# A minibinder on the surface of a TlpA family reductase

The surface this binder covers is a stretch of hydrophobic strand residues, bordered by loops, helices and several charged side chains. It belongs to a TlpA family protein disulfide reductase from Sphaerotilaceae, and the sequence shown may be just one domain. All structures and binding effects here come from computer modelling, and none has been measured.

Target: MDGGRWSLAPARGRPVLLNFWASWCEPCRAEMPSLELLAERHAAAGLEVLAVNFRETDAAIRRFLGVMPVSLPILRDADGGAAKAFGVRMFPTTVAIGRDGRVAWSAVGEADWTGALTRPWIAALLAG

Starting binder, 66 residues: QPYGFPPEGPDAFFAIALFLRALRRRRARRARGEEPSPEEEREYREHRERFLRFARANGLEYVEDQ

Folding the sequences together gives this model.
């Protein structure tokens, strides 16, 4: 097909959680503290967590952060293109990207990211 | 494919990790009222630039600390 080398297998990256949220989304806000704790607990193991805001302006996000500070790095999906590309249709949705750079799983709806139900998901992601 | 991202290589996720580590260190210094060294500032800018390229490639914009 092509003459160039193309492979992700020999060089493993770090797993990433993309948390899709919006300031008007109460369940998004409700899960944020547990997601921040998850990020802190697993940072040394290489887990990275990014909060992807759905279609809000920089000013609206900053107003929200003035009321509810969020320590996670925030990316803005201004036109909703990233949400569409990852198949995100409800908020919150957390998309896990494995060390191979591919989507490993998606979690639709609010979760307790420090709880027993999510623990095997995180362990599998880190092991991969 | 219309919805496929290019395969994400280790460089893309390495760029995320390096920037986030540099950002955490920068935030800690600011909380202590410390000035970064010229080397620390250059390293931060380099990691940030790679991260911003990753974000743009995926249609995303980083919301800066203010």
């Amino acid at each position: 097909m092509d003459g160039g080398r193309w492979s992700l297998a020999p060089a493993r990256g770090r797993p990433v959680l993309l948390n899709f949220w919006a300031s008007w989304c109460e369940p998004c806000r409700a899960e944020m503290p547990s997601l921040e704790l998850l990020a802190e607990r697993h940072a040394a193991a290489g887990l990275e967590v990014l909060a992807v805001n759905f279609r809000e302006t920089d000013a609206a996000i900053r107003r929200f952060l003035g009321v509810m500070p969020v320590s996670l790095p925030i990316l803005r999906d201004a036109d909703g293109g990233a949400a569409k590309a990852f198949g995100v249709r409800m908020f919150p949705t957390t998309v896990a990207i494995g060390r191979d750079g591919r989507v490993a799983w998606s979690a639709v709806g609010e979760a307790d990211w420090t709880g027993a139900l999510t623990r095997p998901w995180i362990a599998a992601l880190l092991a991969g | 494919q219309p919805y496929g991202f290019p395969p994400e290589g280790p460089d893309a996720f390495f760029a995320i990790a390096l920037f986030l580590r540099a950002l955490r260190r920068r935030r800690a210094r600011r909380a202590r009222g410390e000035e970064p060294s010229p080397e620390e500032e250059r390293e931060y800018r380099e990691h940030r630039e790679r991260f911003l390229r990753f974000a743009r490639a995926n249609g995303l914009e980083y919301v800066e600390d203010q």

At the outset, the binder's N-terminal loop touches target F86, and helix 1 runs from target V16 and I97 across E48 and L50 to P73. Helix 2 meets target L75, while the C-terminal loop lies along the strand from target I74 to D77. Substitutions always refer to the binder. Each mutant is built on and compared with the working design, the best so far.

## Helix 1 and the N-terminal loop

The first mutant, A17R+Q66R, is predicted to bind more weakly than the starting design. Binder A17 originally rests against target R14, and the terminal Q66 grazes target R62. Both substitutions put a positive charge near a target arginine, so repulsion is plausible. The mutant cannot be placed reliably, however, and the pair does not reveal which change is responsible.

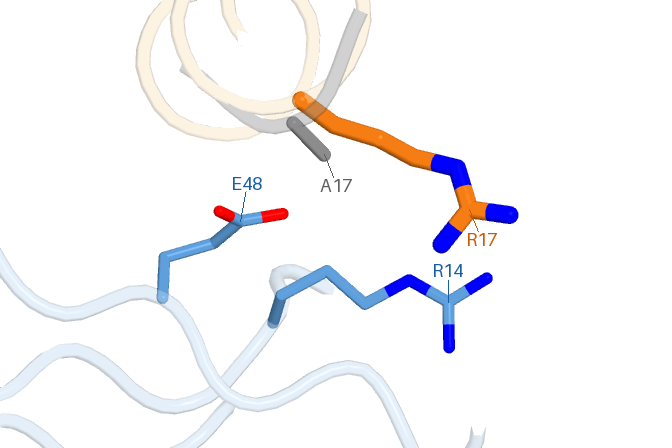
A17R near target R14 and E48, with the old side chain in gray, the new one in orange and target residues in blue. The close-ups each come from a single predicted structure, whose polar contacts are dashed; the discussion ignores those that don't recur across predictions.

With P7E, predicted binding is essentially unchanged. Neither proline nor glutamate makes a lasting contact from this loop position. Elsewhere, binder R24 gains contact with target A43 and binder E61 approaches the like-charged target D58. Binder L60 leaves target A82, and binder E64 loses its backbone hydrogen bond to target R62. These rearrangements bring no net advantage, so the starting design stays.

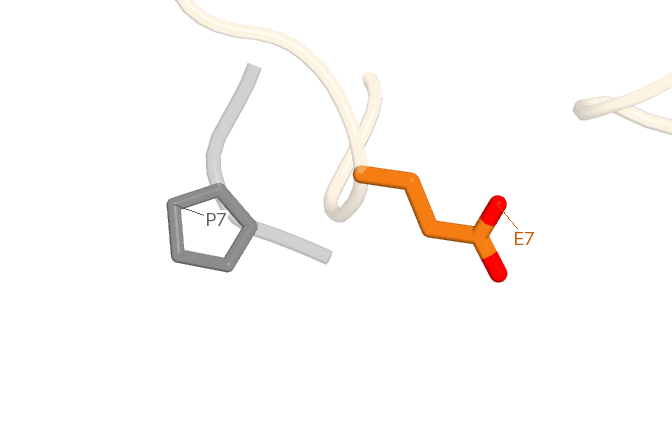
P7E, with the old binder laid onto the new pose and no target residue close enough to draw.

## The loops at either end of the binder

P6F+Y62F reduces predicted binding. Binder position 6, previously without a steady partner, now reaches target F86 and I97. Binder F62 keeps the tyrosine's contact with target L75 and adds P73, while binder L60 loses target A82. Extra hydrophobic contacts evidently do not guarantee a better prediction.

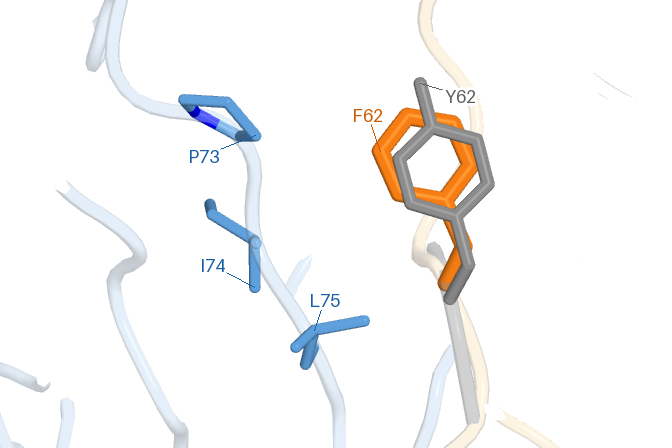
Y62F beside target P73, I74 and L75.

R27T+E61L is predicted to bind much more weakly. Binder R27 normally hydrogen-bonds to the backbone of target S71, and binder E61 pairs with target R76 through both a backbone hydrogen bond and a salt bridge. Threonine is probably too short to replace the arginine, and leucine cannot form a salt bridge. Either loss could matter, but no dependable pose emerges and the two effects cannot be separated.

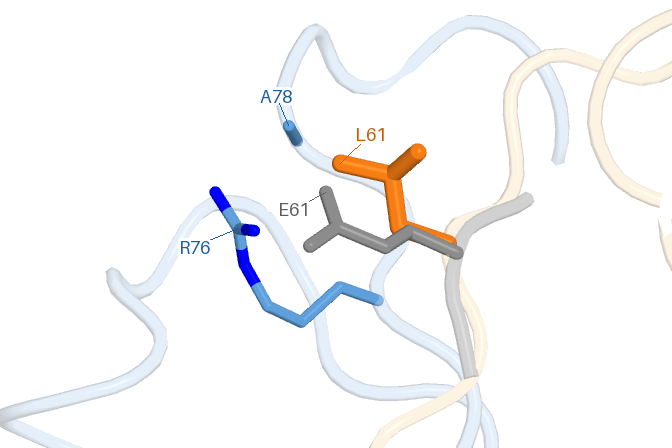
E61L near target R76 and A78.

On its own, Y62F also gives reduced predicted binding, so it could account for the earlier result with P6F. The tyrosine lies against target L75, and this time its replacement yields no trustworthy pose. Only a hydroxyl group has gone, yet that group has no identified hydrogen bond to the target. The contacts leave the preference unexplained.

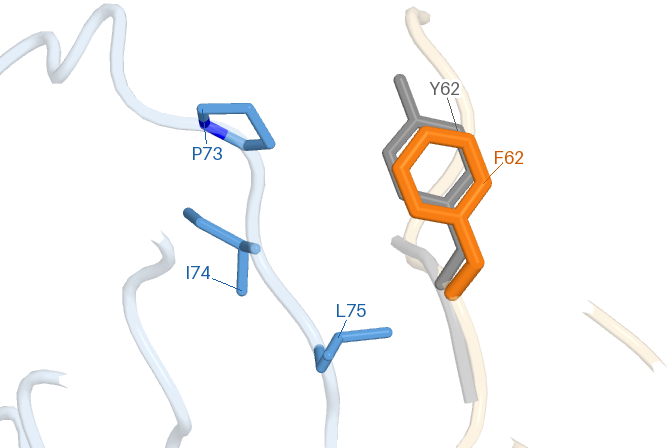
The single substitution Y62F, with target P73, I74 and L75.

Predicted binding is sharply reduced for E8K+Y62K, which cannot be positioned with confidence. Binder E8 has no regular partner on the target, whereas Y62K trades the ring covering target L75 for a flexible, charged chain. Position 62 is the likelier cause given its sensitivity, although the charge reversal at position 8 may contribute.

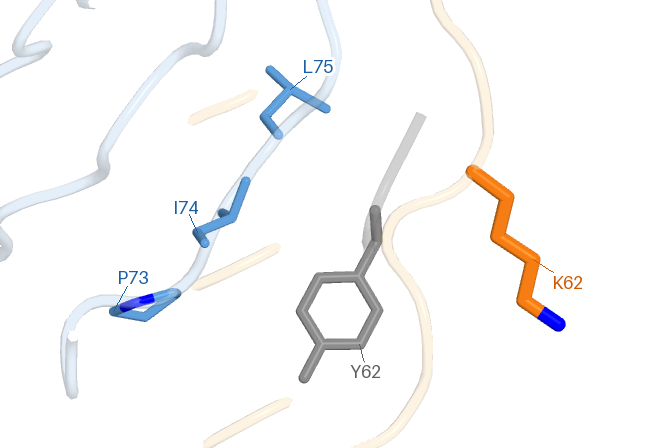
Y62K next to target P73, I74 and L75.

P6F alone leaves predicted binding about where it was. The new ring touches target L18, where proline had no steady contact, and binder F5 picks up target A82. Meanwhile, binder L60 loses A82 and binder E64 loses its hydrogen bond to target R62. The substitution is tolerated but not adopted, which further points to Y62F as the costly half of their pair.

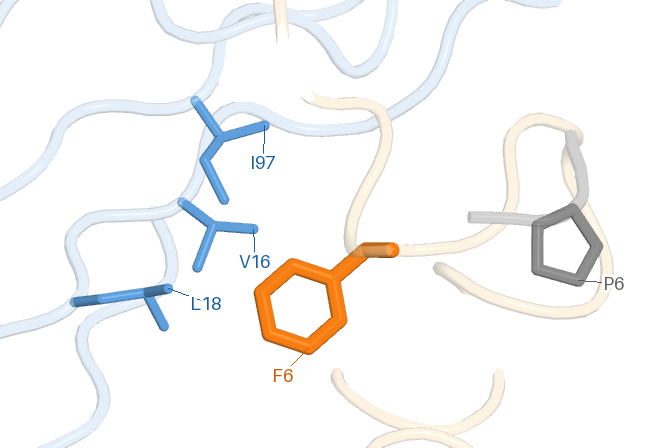
P6F near target V16, L18 and I97, with the old binder laid onto the new pose.

## The contacts with target R14 and R62

The single mutant A17R is predicted to bind more weakly, showing that Q66R is not needed for a loss. Alanine fits against target R14, while arginine leaves the pose uncertain. A long, positive side chain probably crowds or repels its neighbor here.

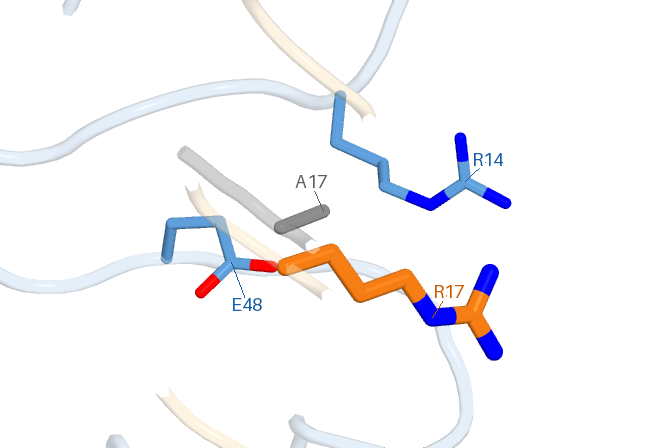
A17R alone, with target R14 and E48.

For E64M, predicted binding is greatly reduced and the placement is unreliable. Binder E64 makes a backbone hydrogen bond to target R62, but methionine has the same backbone, and that bond disappears without penalty in the P7E and P6F mutants. Losing a negative charge near the arginine is a possible explanation, though the contacts do not establish it.

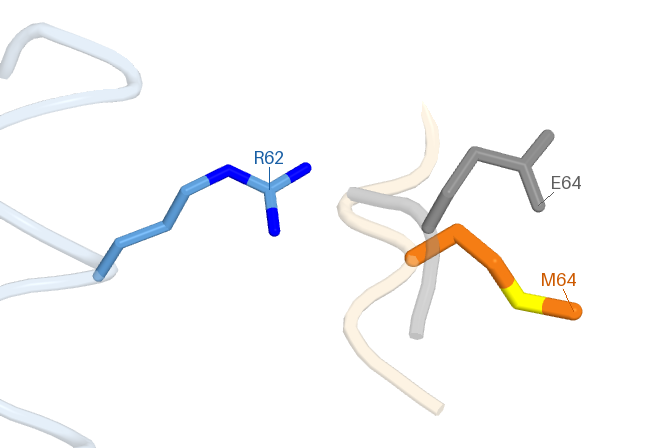
E64M beside target R62.

## The start of helix 1

F13Q is predicted to bind much more tightly. The phenylalanine sits against target V16, I97 and G101. Glutamine instead touches target G13 and hydrogen-bonds to the backbone of target R14, G98 and G101. Binder R24 also gains target A43, and binder F51 gains target L50.

The likely lesson is that these target loops offer backbone groups that an amide can satisfy and a phenyl ring cannot. A site can look hydrophobic from its side chains and still favor a polar partner. This mutant becomes the working design.

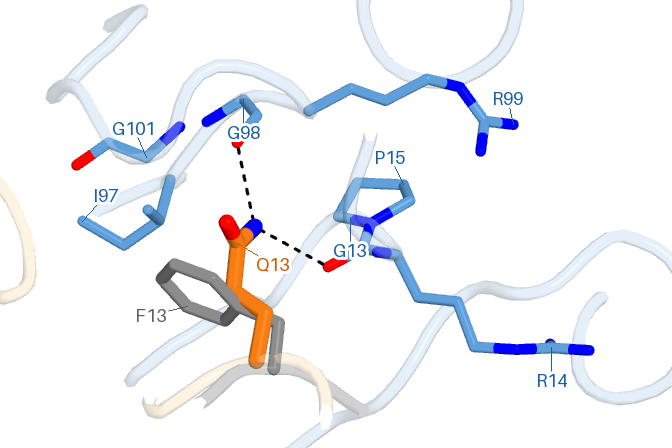
F13Q among target G13, R14, P15, I97, G98, R99 and G101.

Q13Y+Q66W greatly reduces predicted binding, and no convincing pose is found. It removes the amide that bonds to the target's loop backbones and replaces binder Q66, which now rests on target R62, with a bulky tryptophan. Returning to a ring at position 13 plausibly undoes the previous gain, but the tryptophan's share is unknown.

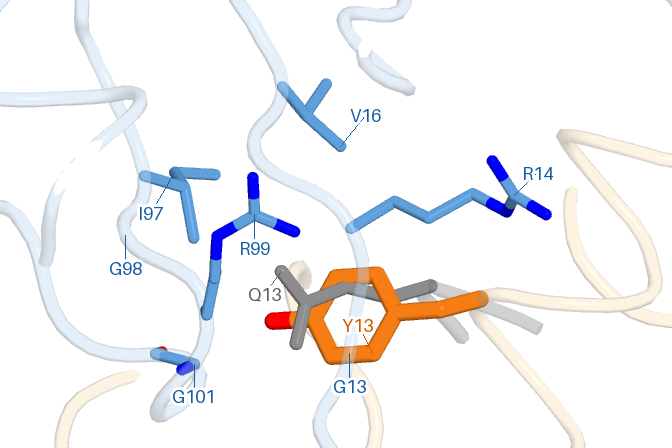
Q13Y with target G13, R14, V16, I97, G98, R99 and G101.

## The strand around target L75 and nearby surfaces

Y62E is predicted to bind far more weakly. The ring against target L75 gives way to a carboxylate, a poor match for a leucine, and the binder's position becomes uncertain. Every replacement tried here has fared worse than tyrosine, including phenylalanine, so hydrophobicity alone cannot be the whole explanation.

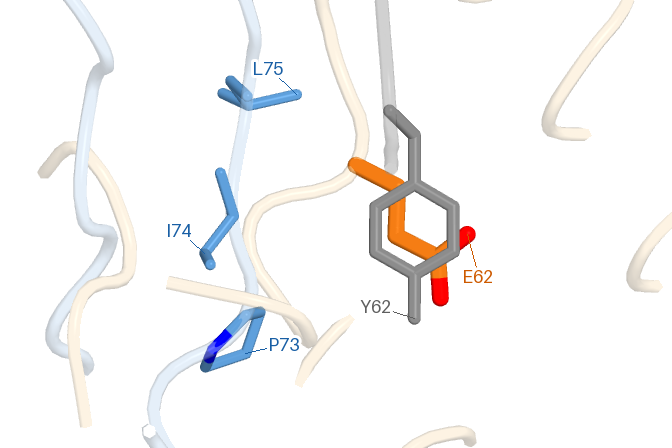
Y62E by target P73, I74 and L75, with the mutant laid onto the earlier design's pose.

With V63R, predicted binding is reduced. Arginine keeps the valine's contacts with target I61 and I74 and its backbone hydrogen bond to I74. It even adds a salt bridge to target D58, although binder F51 loses target L50. The new ion pair may not repay the cost of confining a flexible, charged side chain in a largely hydrophobic spot.

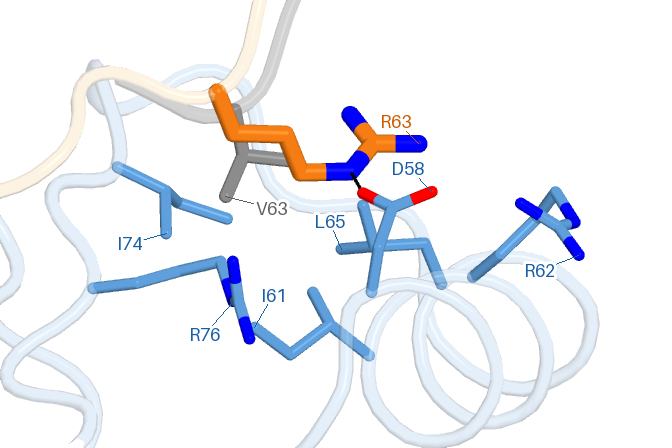
V63R among target D58, I61, R62, L65, I74 and R76.

A large reduction in predicted binding follows Y3A+L23F. In the working design, binder Y3 leans on target F86 and binder L23 only brushes target P73. Alanine removes an aromatic contact, while phenylalanine adds bulk that may not fit. With no reliable pose, neither can be singled out.

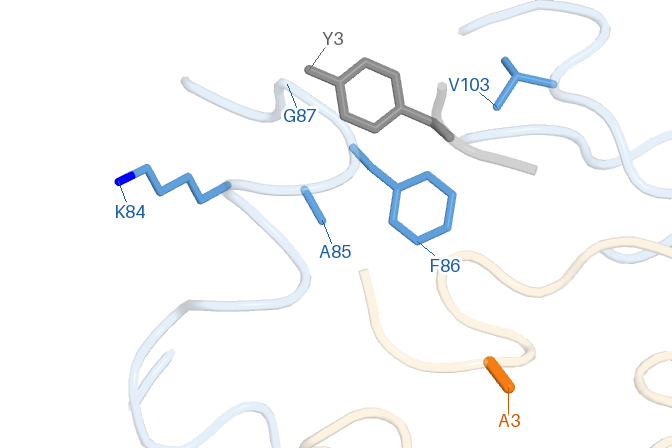
Y3A near target K84, A85, F86, G87 and V103, with the mutant laid onto the earlier design's pose.

L20G+V63I improves predicted binding. Glycine gives up the leucine's contacts with target L50 and P73 and only skims E48. Isoleucine retains the valine's contacts with target I61 and I74, including the backbone hydrogen bond, and extends to target R62 and R76.

The slightly larger branched side chain may fill its site better, and removing the leucine may let helix 1 settle differently. Neither substitution is tested alone, so the credit belongs to the pair. Both join F13Q in the working design.

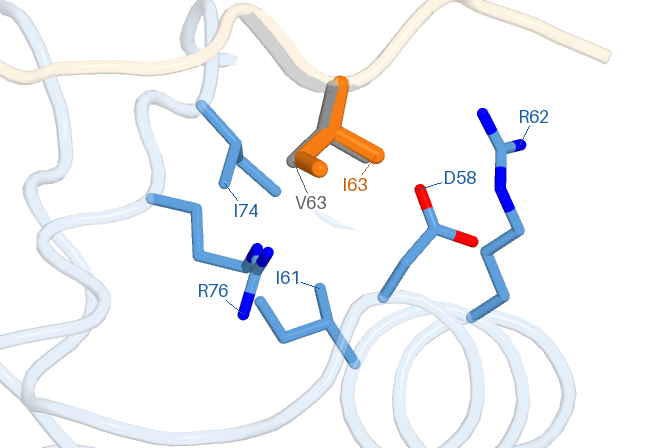
V63I among target D58, I61, R62, I74 and R76.

## Helix 2 and the loop that follows

G59Y is predicted to bind more weakly. Binder G59 lies just within reach of target R76 and D77, and tyrosine manages only a glancing contact with R76. Binder Q13 gains contact with target R14. The ring finds little to grip, and the loop may need glycine's conformational freedom, but the contacts give no clear cause.

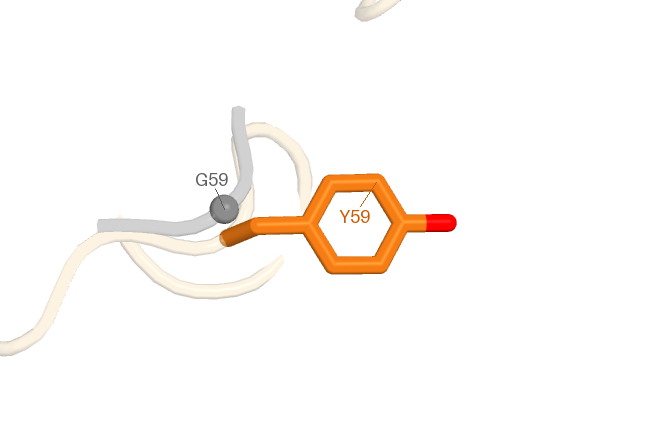
G59Y, with no target residue close enough to draw.

For F54Y, predicted binding is strongly reduced. The phenylalanine lightly touches target L50 and L75, whereas tyrosine has no steady contact. Binder F51 loses target L50 and binder Y3 loses its backbone hydrogen bond with target V103, though binder Q13 gains target R14. A hydroxyl may be hard to accommodate in these nonpolar surroundings, disturbing the binder's fit well beyond the substitution.

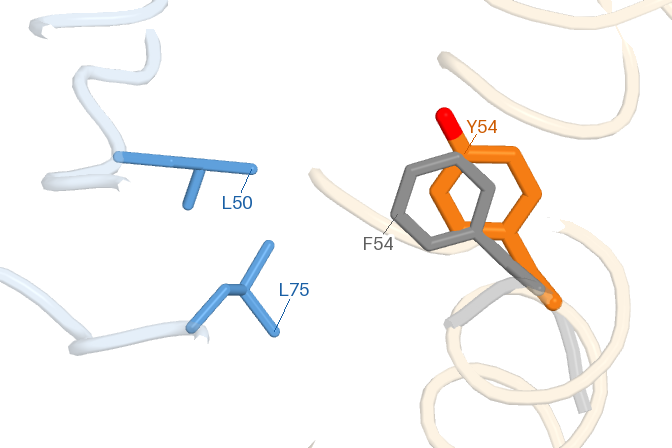
F54Y near target L50 and L75.

## The surfaces around target F86 and V16

Y3F leaves predicted binding roughly unchanged. Phenylalanine preserves the tyrosine's contacts with target A85 and F86 and adds A82. The backbone hydrogen bonds from binder position 3 to target V103 and from binder F5 to target G101 both disappear. The hydroxyl seems dispensable here, but with no clear gain the working design keeps tyrosine.

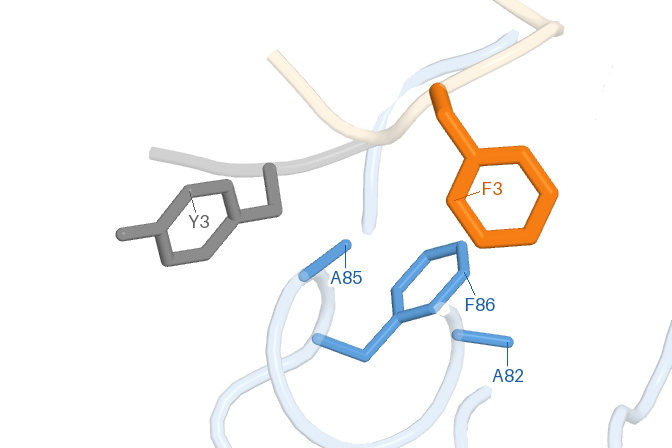
Y3F against target A82, A85 and F86, with the old binder laid onto the new pose.

I16K is predicted to bind much more weakly. Isoleucine nestles against target V16, E48 and L50, while lysine makes no lasting contact, even with the oppositely charged E48. The binder shifts, so that its L18 meets target R14 and its F19 touches target P73 and makes a backbone hydrogen bond to E48. Binder F5 loses target L18 and I97, and binder Y3 loses its bond with target V103. Burying a charge between valine and leucine is probably too costly.

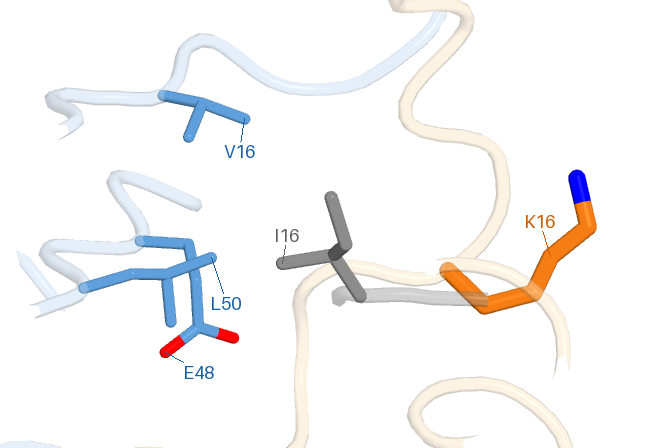
I16K near target V16, E48 and L50.

## The whole interface

The best design carries F13Q+L20G+V63I. It is predicted to bind much more tightly than the starting design, and its interface is modelled with confidence.

Final binder: QPYGFPPEGPDAQFAIALFGRALRRRRARRARGEEPSPEEEREYREHRERFLRFARANGLEYIEDQ

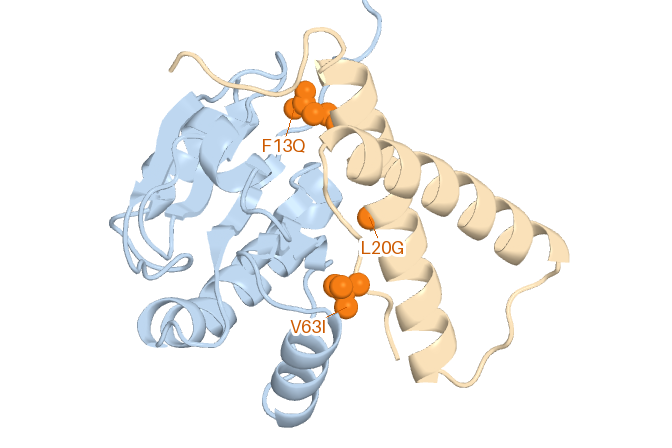
The final complex, with the target in pale blue, the binder in pale orange and the side chains that differ from the start as orange spheres.

On helix 1, the predictions favor glutamine at position 13 to hydrogen-bond with the backbone of target R14, G98 and G101. They favor hydrophobic I16 against target V16 and L50, and small A17 beside target R14. Farther along, binder R24 forms a salt bridge with target E48 and binder R27 bonds to target S71, though neither is tested alone.

Around target L75, the modelled interface rests on binder F51, L60 and Y62, with phenylalanine preferred to tyrosine at nearby position 54. Binder E61 and I63 pair their backbones with target R76 and I74. The predictions favor tyrosine at 62, glutamate at 64, glycine at 59 and a branched hydrophobic residue at 63, where isoleucine's advantage is seen only together with G20. At the N-terminus, binder Y3 and F5 cover target F86, and either tyrosine or phenylalanine serves at position 3.

The predictions argue against positive charges at binder positions 16, 17 and 63, against an acidic residue at 62, and against assuming that a larger side chain or an extra contact will help.